# Shaping a minibinder against a TfoX N-terminal domain protein

The target is a TfoX N-terminal domain-containing protein from an unclassified Chloroflexota bacterium, and the binder is a helical miniprotein of 64 residues.

Target sequence: MPYNLNLAQRIREILGVRSGLIEKKMFGGVGFLINGNMSCGVLGNDLIVRVGPDRNVSALSQAFAMPFLAPGGKPMAGWVLVALEGLQNDQDLQRWVEQGNEYAQSLPEKK

Starting design: MSYEEAKEKYEEIKDEVDAYHESGGKPLKTEEDFVKYFLNAPEYDFSEDELKEIFKLYKKEFLD

Every structure and binding effect here is computed, and none is an experimental measurement.

The binder lays its first helix across the target's strands and loops. Along that helix, Asp15, Asp18 and Glu22 pair with target lysines and an arginine, while Glu12, Glu16 and Ser23 make hydrogen bonds. Binder Ala19 rests on target Trp79, and binder Tyr20 lies among target Phe27, Ala70, Pro71 and Met76. Beyond the helix, binder Pro27 and Tyr37 meet target Pro71, and binder Glu43 reaches target Lys25, Phe27 and Gly28.

Each step swaps binder residues in the best design so far, called the reference.

## Step 1

Problem: What happens when two loop residues change, Gly25 to Ala and Glu43 to Gly?

Solution: The pair brings a predicted gain and becomes the reference. Binder Ala25 grazes target Pro75, while Gly43 trades the glutamate's contacts for a backbone hydrogen bond to target Lys25. Binder Glu12 shifts from target Lys24 to a salt bridge with Lys25. Binder Glu16 gains target Met26 and Ala19 gains Phe27, though Tyr20 loses Phe27 and Pro71. Neither swap can be credited alone.

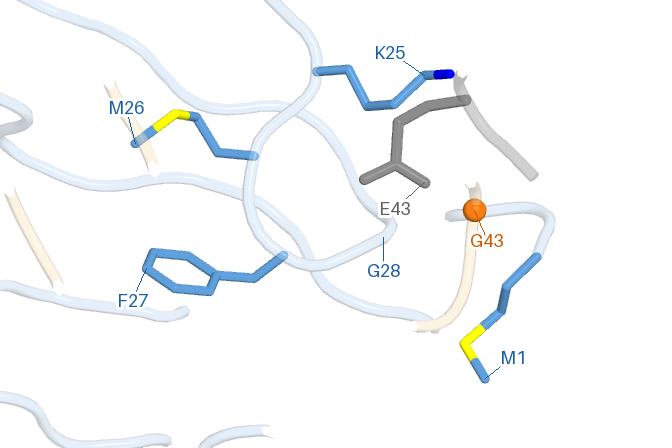
Glu43 to Gly near target Lys25, Phe27 and Gly28, with the old side chain gray, the new one orange and target residues blue. Here and below, any dashes link polar atoms that lie close in one sampled model; only those that persist from model to model count as bonds in the text.

## Step 2

Problem: How does Tyr44 to Phe, in a loop, compare?

Solution: It gives a predicted loss. Either ring lies against target Lys25, but binder Glu12 loses its salt bridge there and Glu16 leaves target Met26. The missing hydroxyl may have helped position the loop.

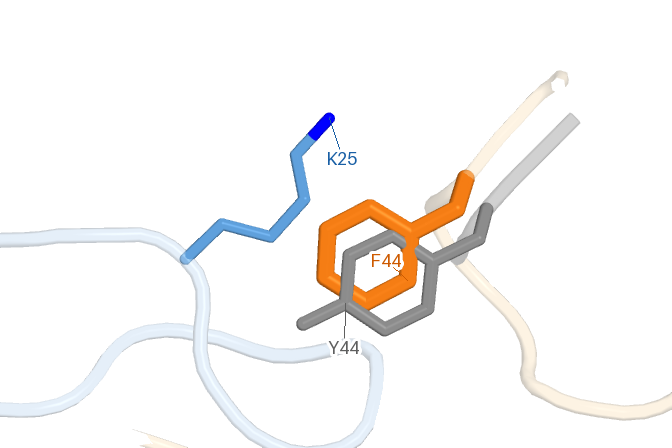
Tyr44 to Phe beside target Lys25.

## Step 3

Problem: What does Ala19 to Ser do in the first helix?

Solution: The predicted loss is large, and the binder has no reliable placement. The alanine sits against target Phe27 and Trp79, where a hydroxyl would probably give up water without finding a good partner.

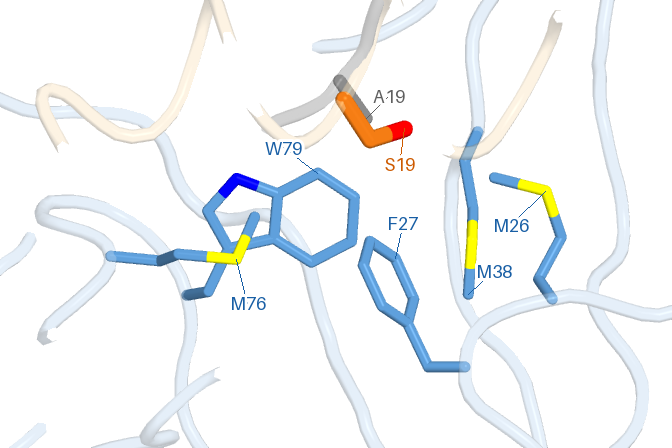
Ala19 to Ser, overlaid on the reference pose near target Phe27 and Trp79.

## Step 4

Problem: What follows from Glu16 to Arg in the first helix, with Pro42 to Ile in a loop?

Solution: A large predicted loss follows, leaving the complex uncertain. In the reference, binder Glu16 lies against target Met26 and Phe27 and hydrogen-bonds to the Phe27 backbone, while Pro42 rests on target Gly28. Reversing the charge or loosening the loop could each be responsible.

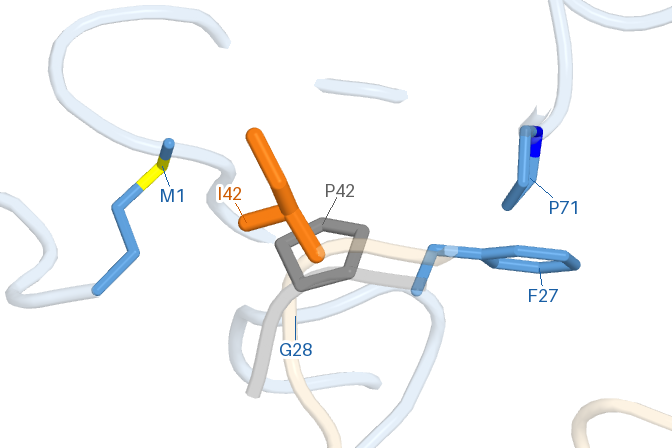
Pro42 to Ile, overlaid on the reference pose near target Phe27 and Gly28.

## Step 5

Problem: What comes of Ile54 to Met in the third helix?

Solution: This is a predicted gain, and the swap is carried forward. Neither side chain makes lasting contact with the target. Binder Tyr20 regains target Phe27 and Pro71, and binder Pro27 also meets Pro71, while the Glu12 salt bridge and Glu16's contact with target Met26 disappear. Methionine may act indirectly, by adjusting how the helices pack.

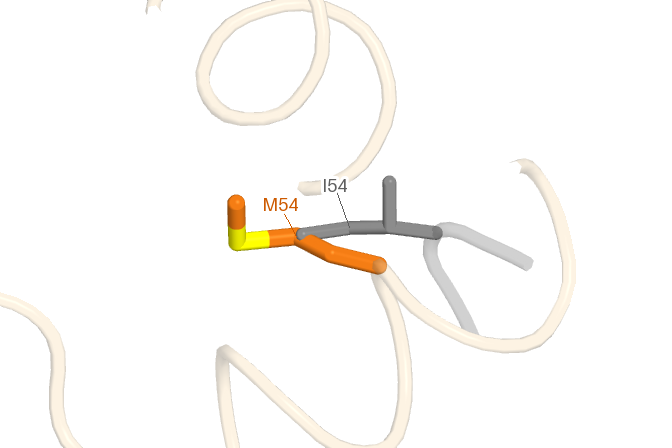
Ile54 to Met, with no target residue close enough to draw.

## Step 6

Problem: How does the design respond to Glu16 to Met?

Solution: It suffers a large predicted loss, with no dependable binding mode. Methionine could still lie against target Phe27, but it cannot reproduce the carboxylate's hydrogen bond to that residue's backbone. The bond therefore looks like an anchor.

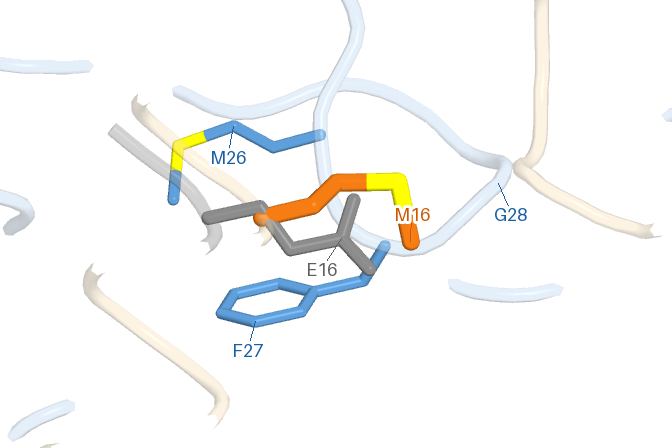
Glu16 to Met, overlaid on the reference pose near target Met26, Phe27 and Gly28.

## Step 7

Problem: And Glu12 to Gln, earlier in the same helix?

Solution: Predicted binding is essentially unchanged, so the reference stays. The glutamate by now only brushes target Lys24 and Lys25, and glutamine keeps no regular contact. The charge seems to contribute little.

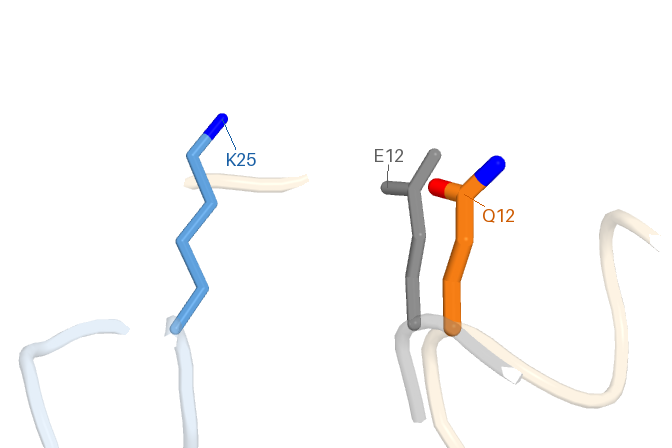
Glu12 to Gln near target Lys25.

## Step 8

Problem: What is the effect of Ala19 to Ile?

Solution: The result is a predicted loss. Isoleucine still meets target Phe27 and Trp79, and binder Tyr20 gains target Phe68. However, binder Asp15 leaves target Leu33, and Glu22 loses its salt bridge to target Arg50. The branched side chain probably nudges the helix aside. Together with serine, it suggests a site that prefers something both small and nonpolar.

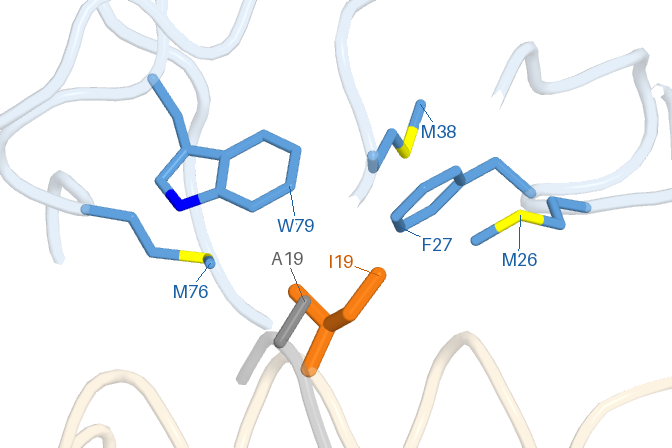
Ala19 to Ile near target Phe27, Met38 and Trp79.

## Step 9

Problem: How do Glu16 to Lys and, in a loop, Leu28 to Val fare together?

Solution: They produce a large predicted loss, and the binder's position becomes unclear. Lysine cannot accept a hydrogen bond from the target backbone as glutamate does, and valine shortens a side chain that rests on target Pro71. Step 6 makes position 16 a suspect, but valine's share is unknown.

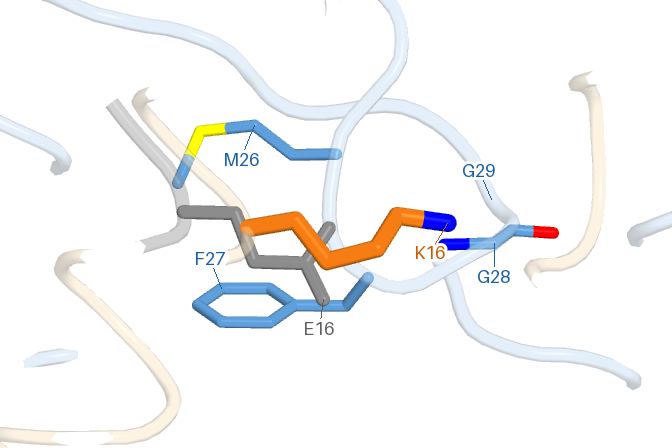
Glu16 to Lys, overlaid on the reference pose near target Phe27 and Gly28.

## Step 10

Problem: What about Glu12 to Asn with Asp15 to Glu, both in the first helix?

Solution: The outcome is a predicted loss. Binder Glu15 keeps the salt bridge to target Lys24 and the packing against Met26 and Leu33, while Asn12 just skims target Lys25. Such similar contacts do not explain the result.

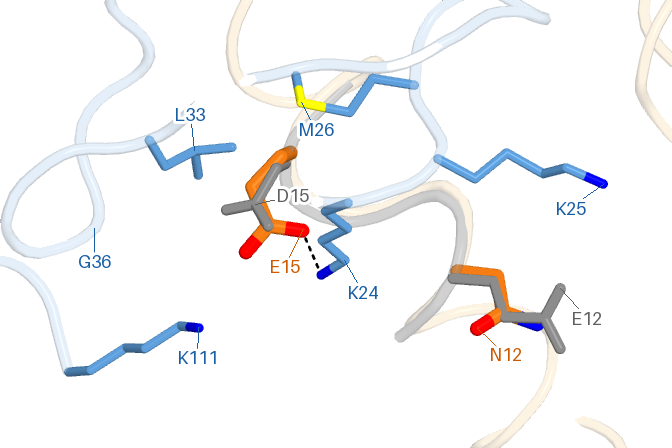
Asp15 to Glu and Glu12 to Asn near target Lys24, Lys25, Met26 and Leu33.

## Step 11

Problem: Where does Tyr20 to Asp, in the first helix, lead?

Solution: It leads to a large predicted loss and no trustworthy arrangement of the complex. The tyrosine ring covers target Phe27, Ala70, Pro71 and Met76. A short, charged side chain would likely leave that hydrophobic patch unfilled and be costly to bury.

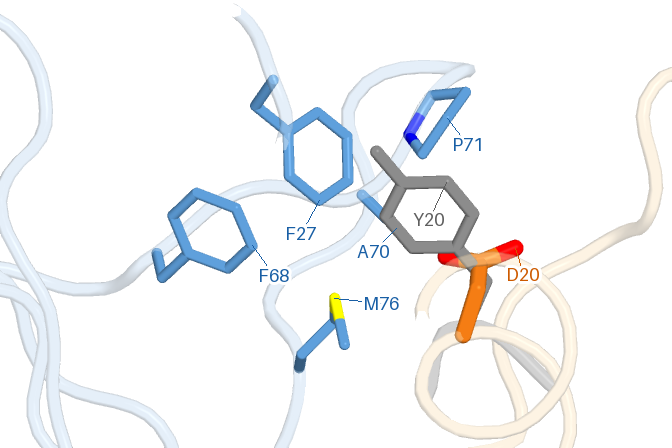
Tyr20 to Asp near target Phe27, Ala70, Pro71 and Met76.

## Step 12

Problem: What results from Gly24 to Glu in a loop and Tyr37 to Met in the second helix?

Solution: Together they cause a large predicted loss. Binder Gly24's backbone hydrogen bond to target Lys74 dwindles to a faint contact. Met37 still reaches target Pro71, but binder Leu28 loses it, and Tyr20 loses target Ala70. The loop may need glycine's flexibility, or the packing may need the ring.

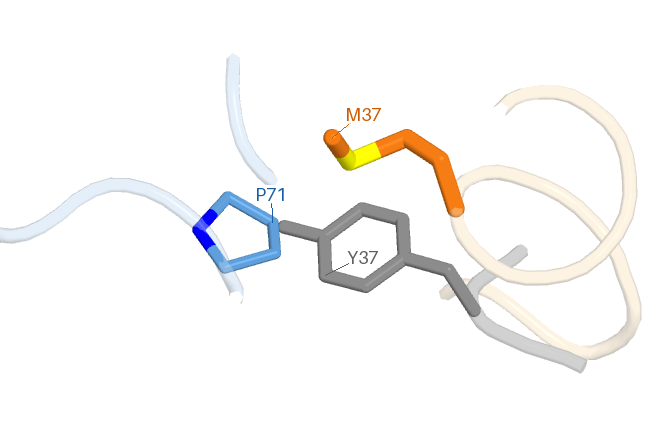
Tyr37 to Met beside target Pro71.

## Step 13

Problem: How does Glu11 to Phe, in the first helix, turn out?

Solution: There is no appreciable predicted change, and the swap is not kept. A backbone hydrogen bond to target Lys24 gives way to a glancing contact. The ring apparently finds little to cover.

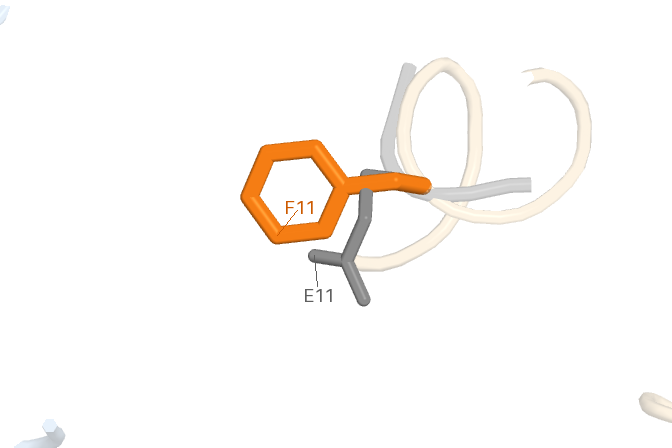
Glu11 to Phe, with no target residue close enough to draw.

## Step 14

Problem: What does Glu12 to Thr bring?

Solution: Predicted binding holds level, and the reference stands. Threonine only grazes target Lys24. As with glutamine, this suggests a tolerant position at the rim of the interface.

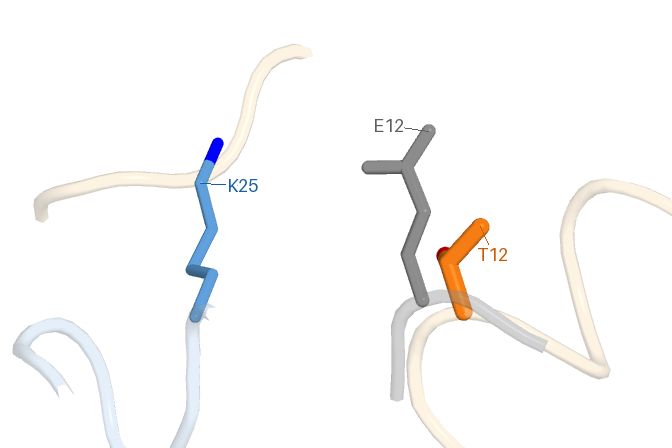
Glu12 to Thr near target Lys25.

## Step 15

Problem: What happens with Tyr20 to Phe and, in a loop, Ala41 to Thr?

Solution: A large predicted gain makes this the new reference. Binder Phe20 keeps the tyrosine's contacts with target Phe27, Ala70, Pro71 and Met76. Thr41 lightly touches target Phe27 and Gly28, which alanine did not, and binder Glu16 regains target Met26. Dropping the hydroxyl may suit the hydrophobic patch, but threonine could also contribute.

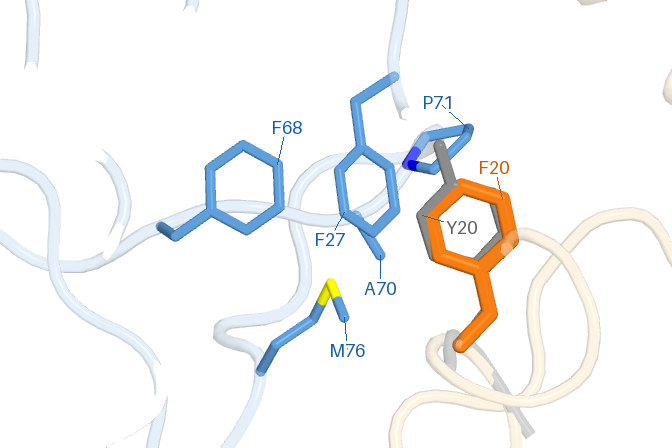
Tyr20 to Phe near target Phe27, Ala70, Pro71 and Met76.

## Step 16

Problem: How do Glu16 to Trp and Phe20 to Gly compare with the reference?

Solution: They give a large predicted loss, with no convincing fit to the target. One swap removes the carboxylate that bonds to the backbone of target Phe27, and the other removes the ring covering the hydrophobic patch. Steps 6 and 11 suggest that either might be enough.

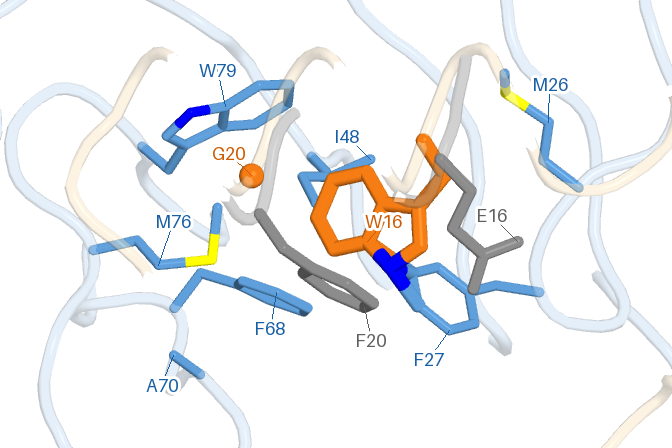
Glu16 to Trp and Phe20 to Gly near target Met26, Phe27, Ala70 and Met76.

## What this target wants

The best design comes from step 15 and carries Tyr20 to Phe, Gly25 to Ala, Ala41 to Thr, Glu43 to Gly and Ile54 to Met. It shows a large predicted gain over the start, with a confidently modelled interface.

Final design: MSYEEAKEKYEEIKDEVDAFHESGAKPLKTEEDFVKYFLNTPGYDFSEDELKEMFKLYKKEFLD

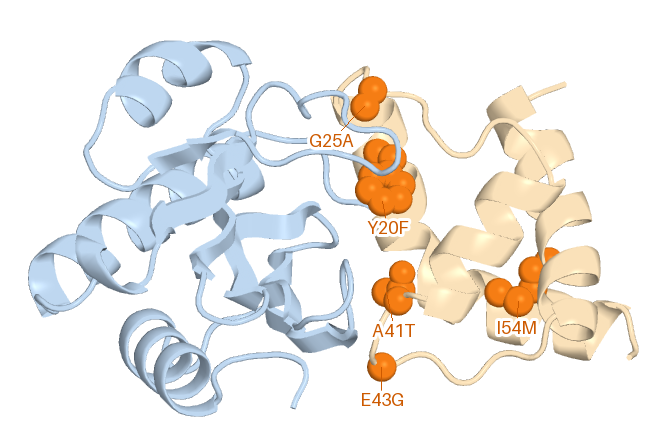
The final complex, with the target pale blue, the binder pale orange and the side chains that differ from the start as orange spheres.

The predictions favor a first helix built around three positions. Binder position 16 wants glutamate, hydrogen-bonded to the backbone of target Phe27. Position 19 wants a small nonpolar side chain against target Phe27 and Trp79. Position 20 wants an aromatic ring over target Phe27, Ala70, Pro71 and Met76, with phenylalanine in the best design.

Acidic residues flank this core: binder Asp15 pairs with target Lys24, Asp18 with Lys110, and Glu22 with Arg50 and Lys110, though their individual worth is untested. Binder Pro27, Leu28 and Tyr37 gather around target Pro71, while Gly43 and Tyr44 meet target Lys25. Binder positions 11 and 12 look tolerant, and position 54 shows that a residue away from the interface can matter.

The predictions argue against replacing binder Glu16, adding polarity or bulk at 19, putting a short charged side chain at 20, removing the hydroxyl of Tyr44, or changing Gly24 and Tyr37 together.